Student: The target is an ArsR family transcriptional regulator from Actinomycetota, with this sequence: MTVLETPTAADAATCCGLATTPVTEDDATRLAGMFKALGDPVRLRMASMIASAPEVCVCEITPAFDLSSGTISHHLKTLREAGLVDCERRGTFVYYRIQPEALRALSALLSACAAGVGFLGSDPNPRPGRWPA

The starting design is a 74-residue minibinder: SSKALIEEVRKGAINLAKNIKDLLSKSKNAKSPKVKRAISMIDSLEKEVRKSKDLAPLLRAQALIIIPFFAANQ

Co-folded model of the target and the binder:
Amino acid sequence: MTVLETPTAADAATCCGLATTPVTEDDATRLAGMFKALGDPVRLRMASMIASAPEVCVCEITPAFDLSSGTISHHLKTLREAGLVDCERRGTFVYYRIQPEALRALSALLSACAAGVGFLGSDPNPRPGRWPA
Amino acid sequence: SSKALIEEVRKGAINLAKNIKDLLSKSKNAKSPKVKRAISMIDSLEKEVRKSKDLAPLLRAQALIIIPFFAANQ
Repeated sequence: MTVLETPTAADAATCCGLATTPVTEDDATRLAGMFKALGDPVRLRMASMIASAPEVCVCEITPAFDLSSGTISHHLKTLREAGLVDCERRGTFVYYRIQPEALRALSALLSACAAGVGFLGSDPNPRPGRWPA
Repeated sequence: SSKALIEEVRKGAINLAKNIKDLLSKSKNAKSPKVKRAISMIDSLEKEVRKSKDLAPLLRAQALIIIPFFAANQ
């Protein structure tokens, strides 16, 4: 199993300093909305759980939080409306996954930096890796 | 309008960096070399975020901060 490499501080600073190529206004608005949805610590943790596997059942998400089902539902809706996750009902269960388009948008944003950031490589549809545990 | 978006994104990037560093500091692996390197990277990105005058580097900094979480398959 492949573990994603965290870029060094120097690699990250070089990428940001070199990567001034403009983004379109539509892409910037979409990306800003995605990042704003992750600005809540609860939603950030929910997104991390959903990213931990190809899909995650709401039945696995709900017990991890000391929140009402209505509050959890609202947070998941916010992530979904921001384009970060999608869901599928299978009988009485609902499954969530990271939306592949979100990963493609993030990878495209960093393509100008690919030389300094090894975990993105040339793969336009990067597969989920493993966060060090 | 454009300046307002840049400032909103800057604030979001600083907030995201804070929240991810907080999560990393509270993890079971907080003392590992990989987590320490990640926090150092985020600190460096925060410096770039605070001085950047352009929207694209701000968005790229946020992507660099979150990609390991979203690309990780635990």

Where do they meet?

Tutor: Mostly on a hydrophobic surface that includes the target's Leu31, Phe35, Leu38, Leu44, Leu106, Leu109 and Leu110. Backbone groups at its Ala19, Thr21, Gly39 and Leu109 offer hydrogen bonds. All three binder helices touch the target. Nothing here is measured: the structures and every change in binding come from a model.

Student: What does the mutation N19P do, in the binder's first helix?

Tutor: It gives a far poorer predicted binder. Asn19 hydrogen-bonds to the backbone of the target's Gly39, and with proline the model finds no reliable placement. Proline cannot donate that bond and tends to break helices, so either effect could be responsible.

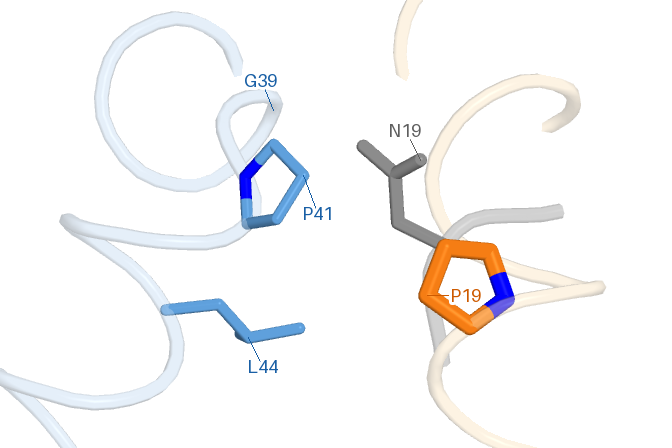
N19P near the target's Gly39, Pro41 and Leu44, with the old side chain gray, the new one orange and target residues blue. In every panel, a dashed line is a polar contact in that particular model; the description keeps to bonds found in a majority of the models.

Student: And A63I, in the third helix?

Tutor: Computed binding goes down sharply. Ala63 rests against the target's Leu110, while the isoleucine variant has no dependable pose. A branched side chain probably needs more room than this spot offers, even though it is hydrophobic.

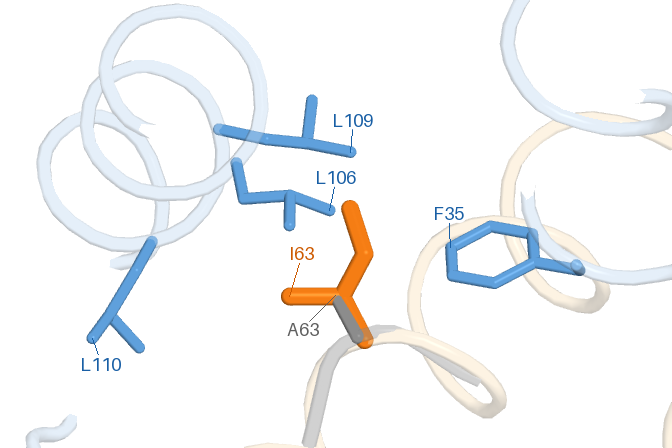
A63I with the target's Phe35, Leu106, Leu109 and Leu110.

Student: How about A56K, earlier in that helix?

Tutor: That is predicted to be deleterious. Ala56 only grazes the target's Ala19, Thr21 and Val23, yet with lysine the binding mode becomes uncertain. A long, charged side chain may fit poorly beside that loop. The starting design remains the baseline.

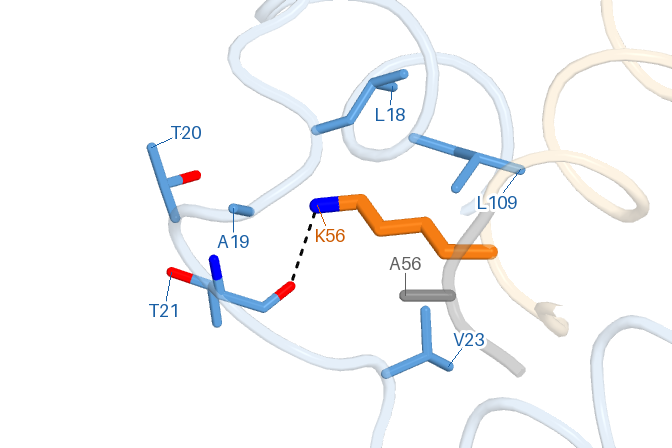
A56K beside the target's loop from Leu18 to Val23, and Leu109.

Student: What happens with D54S, in the loop before the third helix?

Tutor: It is computed to be favorable and becomes the baseline. Neither aspartate nor serine touches the target consistently, but the binder's nearby Ala56 now packs against the target's Thr20. Removing the charge may help the start of the helix settle, though the explanation is indirect.

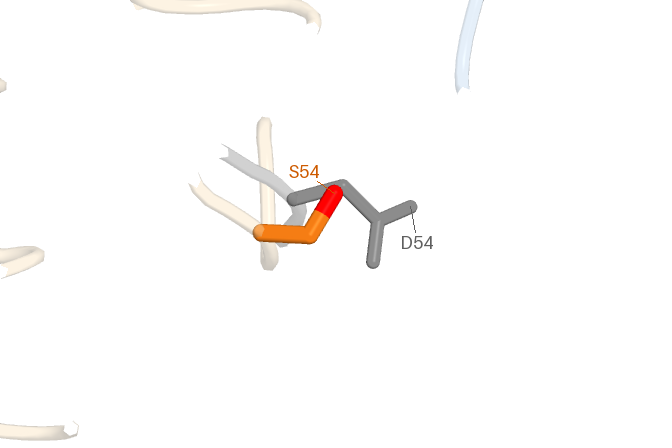
D54S, with no target residue close enough to draw.

Student: The next step pairs A63M with F70H, both in the third helix.

Tutor: The pair is much less likely to bind, by the model. Ala63 meets the target's Leu110, and Phe70 sits among its Leu38, Ala47, Leu84, Ile98, Leu103 and Leu106. The variant has no convincing pose. Methionine may crowd one spot and histidine may be too polar for the other, but their effects cannot be separated.

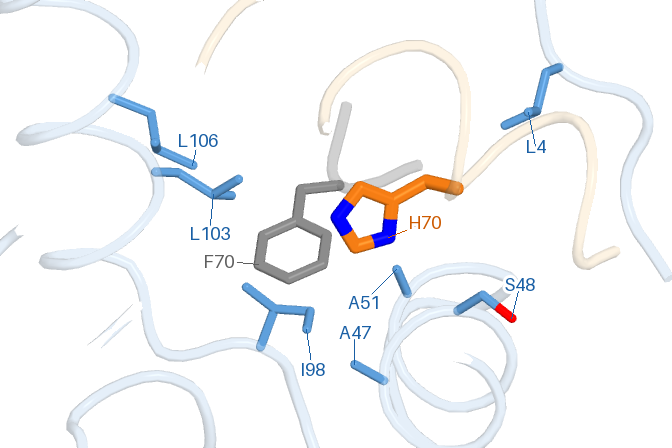
F70H, with the variant laid onto the earlier pose, near the target's Ala47, Ile98, Leu103 and Leu106.

Student: What about S54D with Q74S, at the binder's C-terminus?

Tutor: Computed binding goes down. Position 54 still has no lasting contact, and Ser74 lacks the faint touch of Gln74 on the target's Ala53. The binder shifts, its second helix gaining contacts with the target's Pro7, Ala12 and Ala13 while Ala56 leaves the target's Thr20. Undoing D54S probably contributes, though Q74S may too. Ser54 stays.

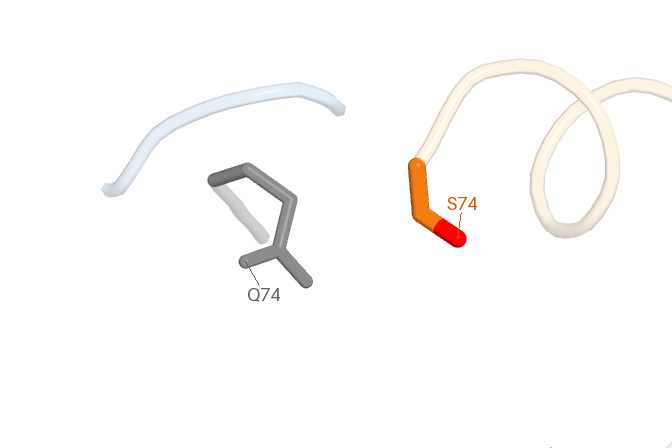
Q74S, with the old binder laid onto the new pose and no target residue close enough to draw.

Student: And A56F?

Tutor: It is predicted to be strongly deleterious. Ala56 lies against the target's Thr20 in the baseline, and phenylalanine leaves the model unsure where the binder sits. Together with the lysine result, this suggests little room beside the loop, whether the side chain is charged or oily.

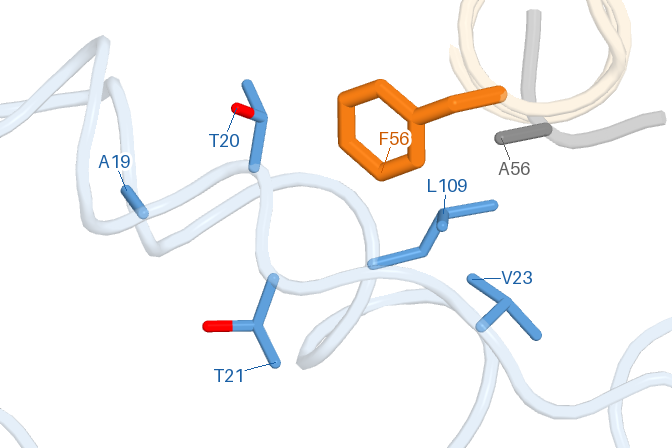
A56F with the target's Ala19, Thr20, Thr21, Val23 and Leu109.

Student: What comes of S40Y in the second helix plus L59R in the third?

Tutor: A much poorer predicted binder. Ser40 has no regular partner, whereas Leu59 nestles among the target's Ala28, Leu31, Ala32 and Phe35. No trustworthy pose remains. Putting a charge into that nonpolar patch is the likelier cause, although the tyrosine is not tested alone.

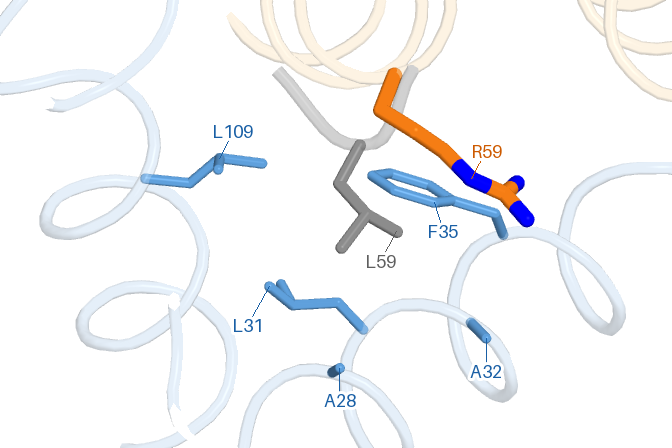
L59R with the target's Ala28, Leu31, Ala32, Phe35 and Leu109.

Student: How does L45F, in the second helix, fare with A63S?

Tutor: Computed binding falls steeply. Leu45 makes no persistent contact in this baseline, Ala63 touches the target's Leu110, and the variant cannot be placed reliably. Serine is small, so if it is responsible, its polarity or weaker helix preference is a better explanation than bulk. Phe45 could also be at fault.

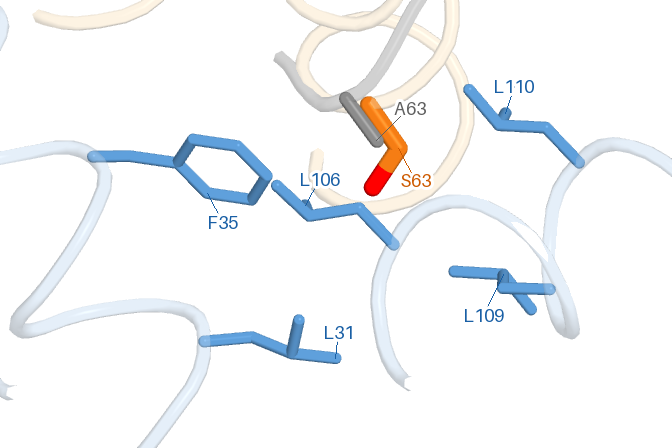
A63S with the target's Leu31, Phe35, Leu106, Leu109 and Leu110.

Student: Now A38Q, also in the second helix, with F70K.

Tutor: These are computed to be highly unfavorable. Ala38 has no stable contact to lose, but Phe70 occupies the hydrophobic pocket around the target's Ile98, Leu103 and Leu106. Again the pose is unresolved. A charged lysine seems ill suited to that pocket, though Gln38 may share the blame.

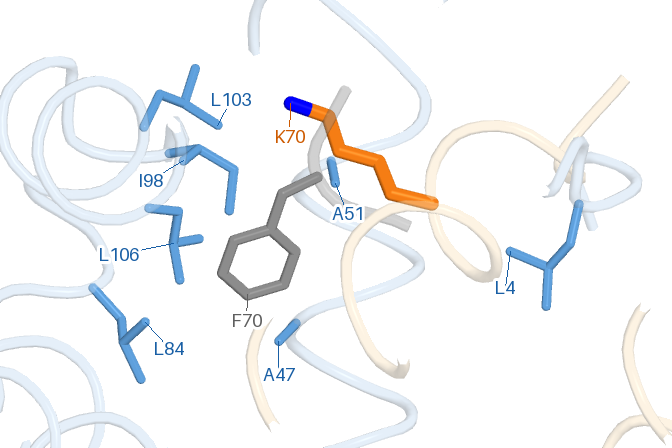
F70K, with the variant laid onto the earlier pose, near the target's Leu84, Ile98, Leu103 and Leu106.

Student: And A56G together with F70L?

Tutor: By the model, this variant is far less likely to bind. Gly56 gives up the target's Thr20 and only brushes its Val23. Leu70 keeps the target's Ile98 and Leu103 but loses the rest of the pocket. The binder shifts: its Leu16 gains the target's Leu38, but its Arg60 loses the hydrogen bond to the target's Ala19. Both replacements may be too small, and glycine may also loosen the helix.

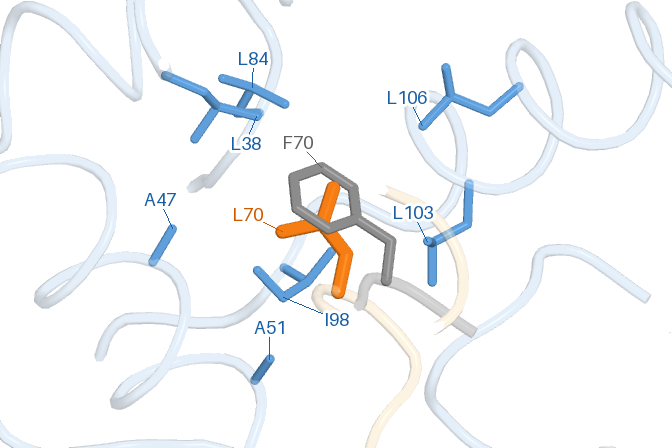
F70L with the target's Leu38, Ala47, Ile98, Leu103 and Leu106.

Student: What do L5F in the first helix and L64H in the third do?

Tutor: They give a better predicted binder, and both enter the baseline. Phe5 reaches the target's Ala32, where Leu5 had no steady partner, and His64 keeps the contact with the target's Leu110. The pose adjusts, so that the binder's Met41 and Pro68 meet the target's Phe119, and Ala63 moves from the target's Leu110 to its Leu109. The longer reach of Phe5 may help, but neither mutation can be credited alone.

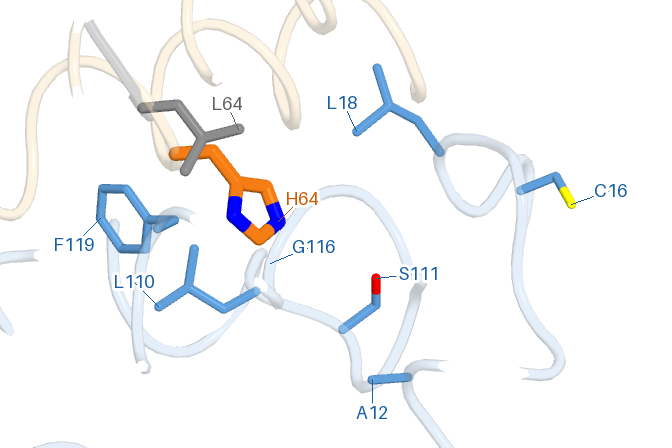
L64H with the target's Leu18, Leu110, Ser111 and Phe119.

Student: What about I66T, in the third helix?

Tutor: It is computed to be unfavorable. Ile66 presses on the target's Leu38 and Leu106, while threonine only skims those and Phe35. The binder moves, gaining contacts with the target's Ala10 and Ala28 but losing its Phe119 and Val23. A smaller, more polar side chain probably fills this hydrophobic spot less well.

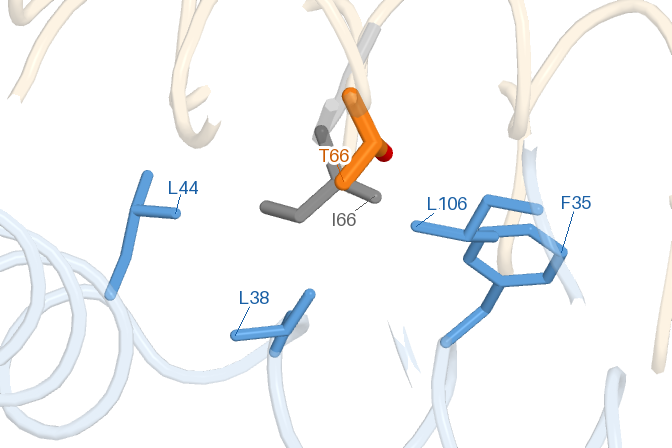
I66T with the target's Phe35, Leu38, Leu44 and Leu106.

Student: And F5L with A56I?

Tutor: That combination is predicted to be very deleterious. In the baseline, Phe5 touches the target's Ala32 and Ala56 its Thr20, but the variant has no well-defined pose. Crowding at 56 would agree with the lysine and phenylalanine results, though losing the ring at 5 may add to it.

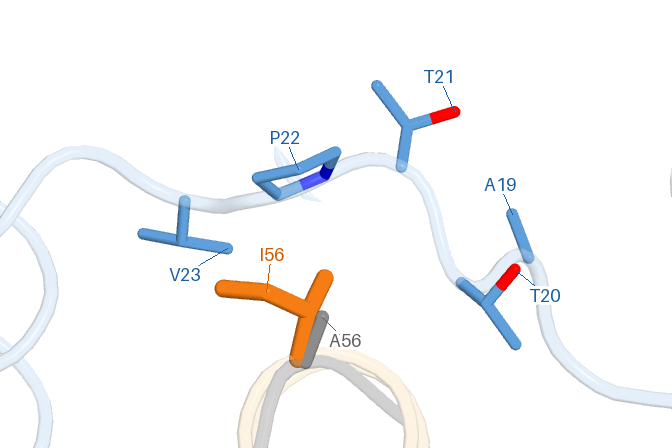
A56I, with the variant laid onto the earlier pose, beside the target's Ala19 to Val23.

Student: What does N73Q do, at the end of the third helix?

Tutor: Computed binding goes up, so Gln73 joins the baseline. Asn73 touches the target's Ser52, and glutamine reaches its Ser48 as well. The extra methylene probably helps a polar side chain span these serines. The gain comes despite a shift that costs contacts with the target's Phe119 and Val23.

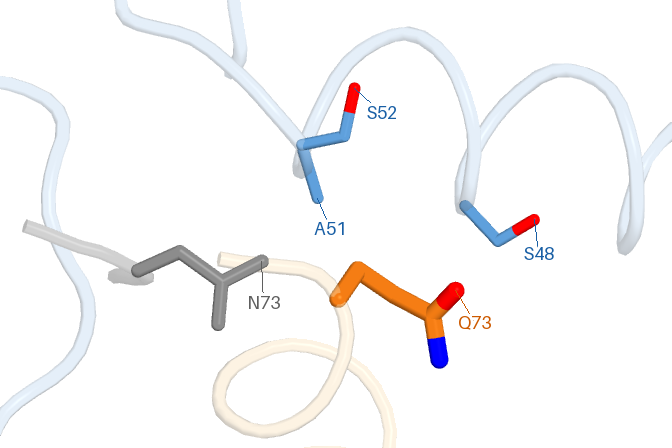
N73Q, with the old binder laid onto the new pose, near the target's Ser48, Ala51 and Ser52.

Student: How about P57F, near the start of that helix?

Tutor: It makes a poorer predicted binder. Pro57 lies against the target's Leu18 and Thr20, while phenylalanine keeps only Leu18. The binder's Ser54 picks up that threonine, but its Glu48 loses the leucine. Proline is often comfortable in a helix's first turn, and its compact ring may match this loop better.

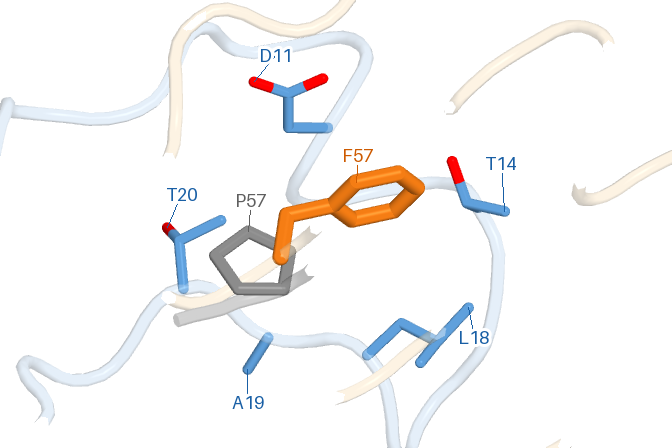
P57F with the target's Thr14, Leu18, Ala19 and Thr20.

Student: And I20V in the first helix with V35T in the second?

Tutor: The pair is predicted to be beneficial and is kept. Val20 packs against the target's Leu44 just as Ile20 does, and position 35 has no consistent contact with either side chain. The contacts do not explain this gain or show which mutation supplies it.

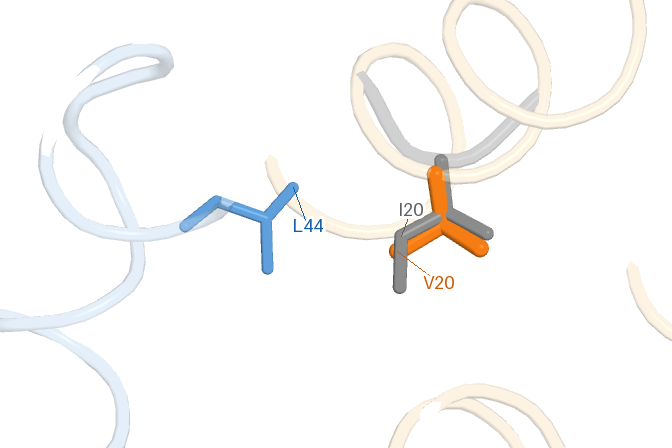
I20V with the target's Leu44.

Student: Which design comes out best overall?

Tutor: The one carrying L5F, I20V, V35T, D54S, L64H and N73Q. It is a far better predicted binder than the start, and its modelled interface is confident.

Its sequence is: SSKAFIEEVRKGAINLAKNVKDLLSKSKNAKSPKTKRAISMIDSLEKEVRKSKSLAPLLRAQAHIIIPFFAAQQ

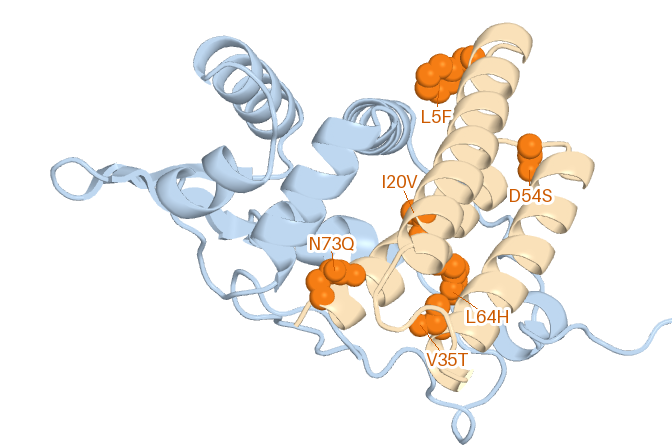
The whole final complex, with the target pale blue, the binder pale orange and side chains that differ from the start as orange spheres.

Student: So what does this target want from a binder?

Tutor: The predictions favor a closely fitted, largely hydrophobic third helix. Binder Leu59 covers the target's Leu31 and Phe35, Ile66 its Leu38, and Ile67 its Leu106, Leu110 and Trp131. Phe70 ends up among the target's Leu38, Ala47, Ala51 and Trp131. Between these larger residues, the model prefers compact ones: Ala56 and Pro57 against the target's loop around Thr20, and Ala63 against its Leu109.

Polar groups have specific partners. Binder Asn15 and Asn19 hydrogen-bond to the backbone of the target's Gly39, and Arg60 to that of its Ala19, Thr21 and Leu109. Glutamine is favored at binder position 73, beside the target's Ser48 and Ser52, and serine over aspartate at 54. Phe5, His64, Val20 and Thr35 are supported only as the pairs in which they arrive.

The predictions argue against proline at binder position 19, bulk at 56, 57 or 63, and a smaller polar residue at 66. With less certainty, since those mutations come in pairs, they also disfavor a charge at 59 and trading Phe70 for something smaller, polar or charged.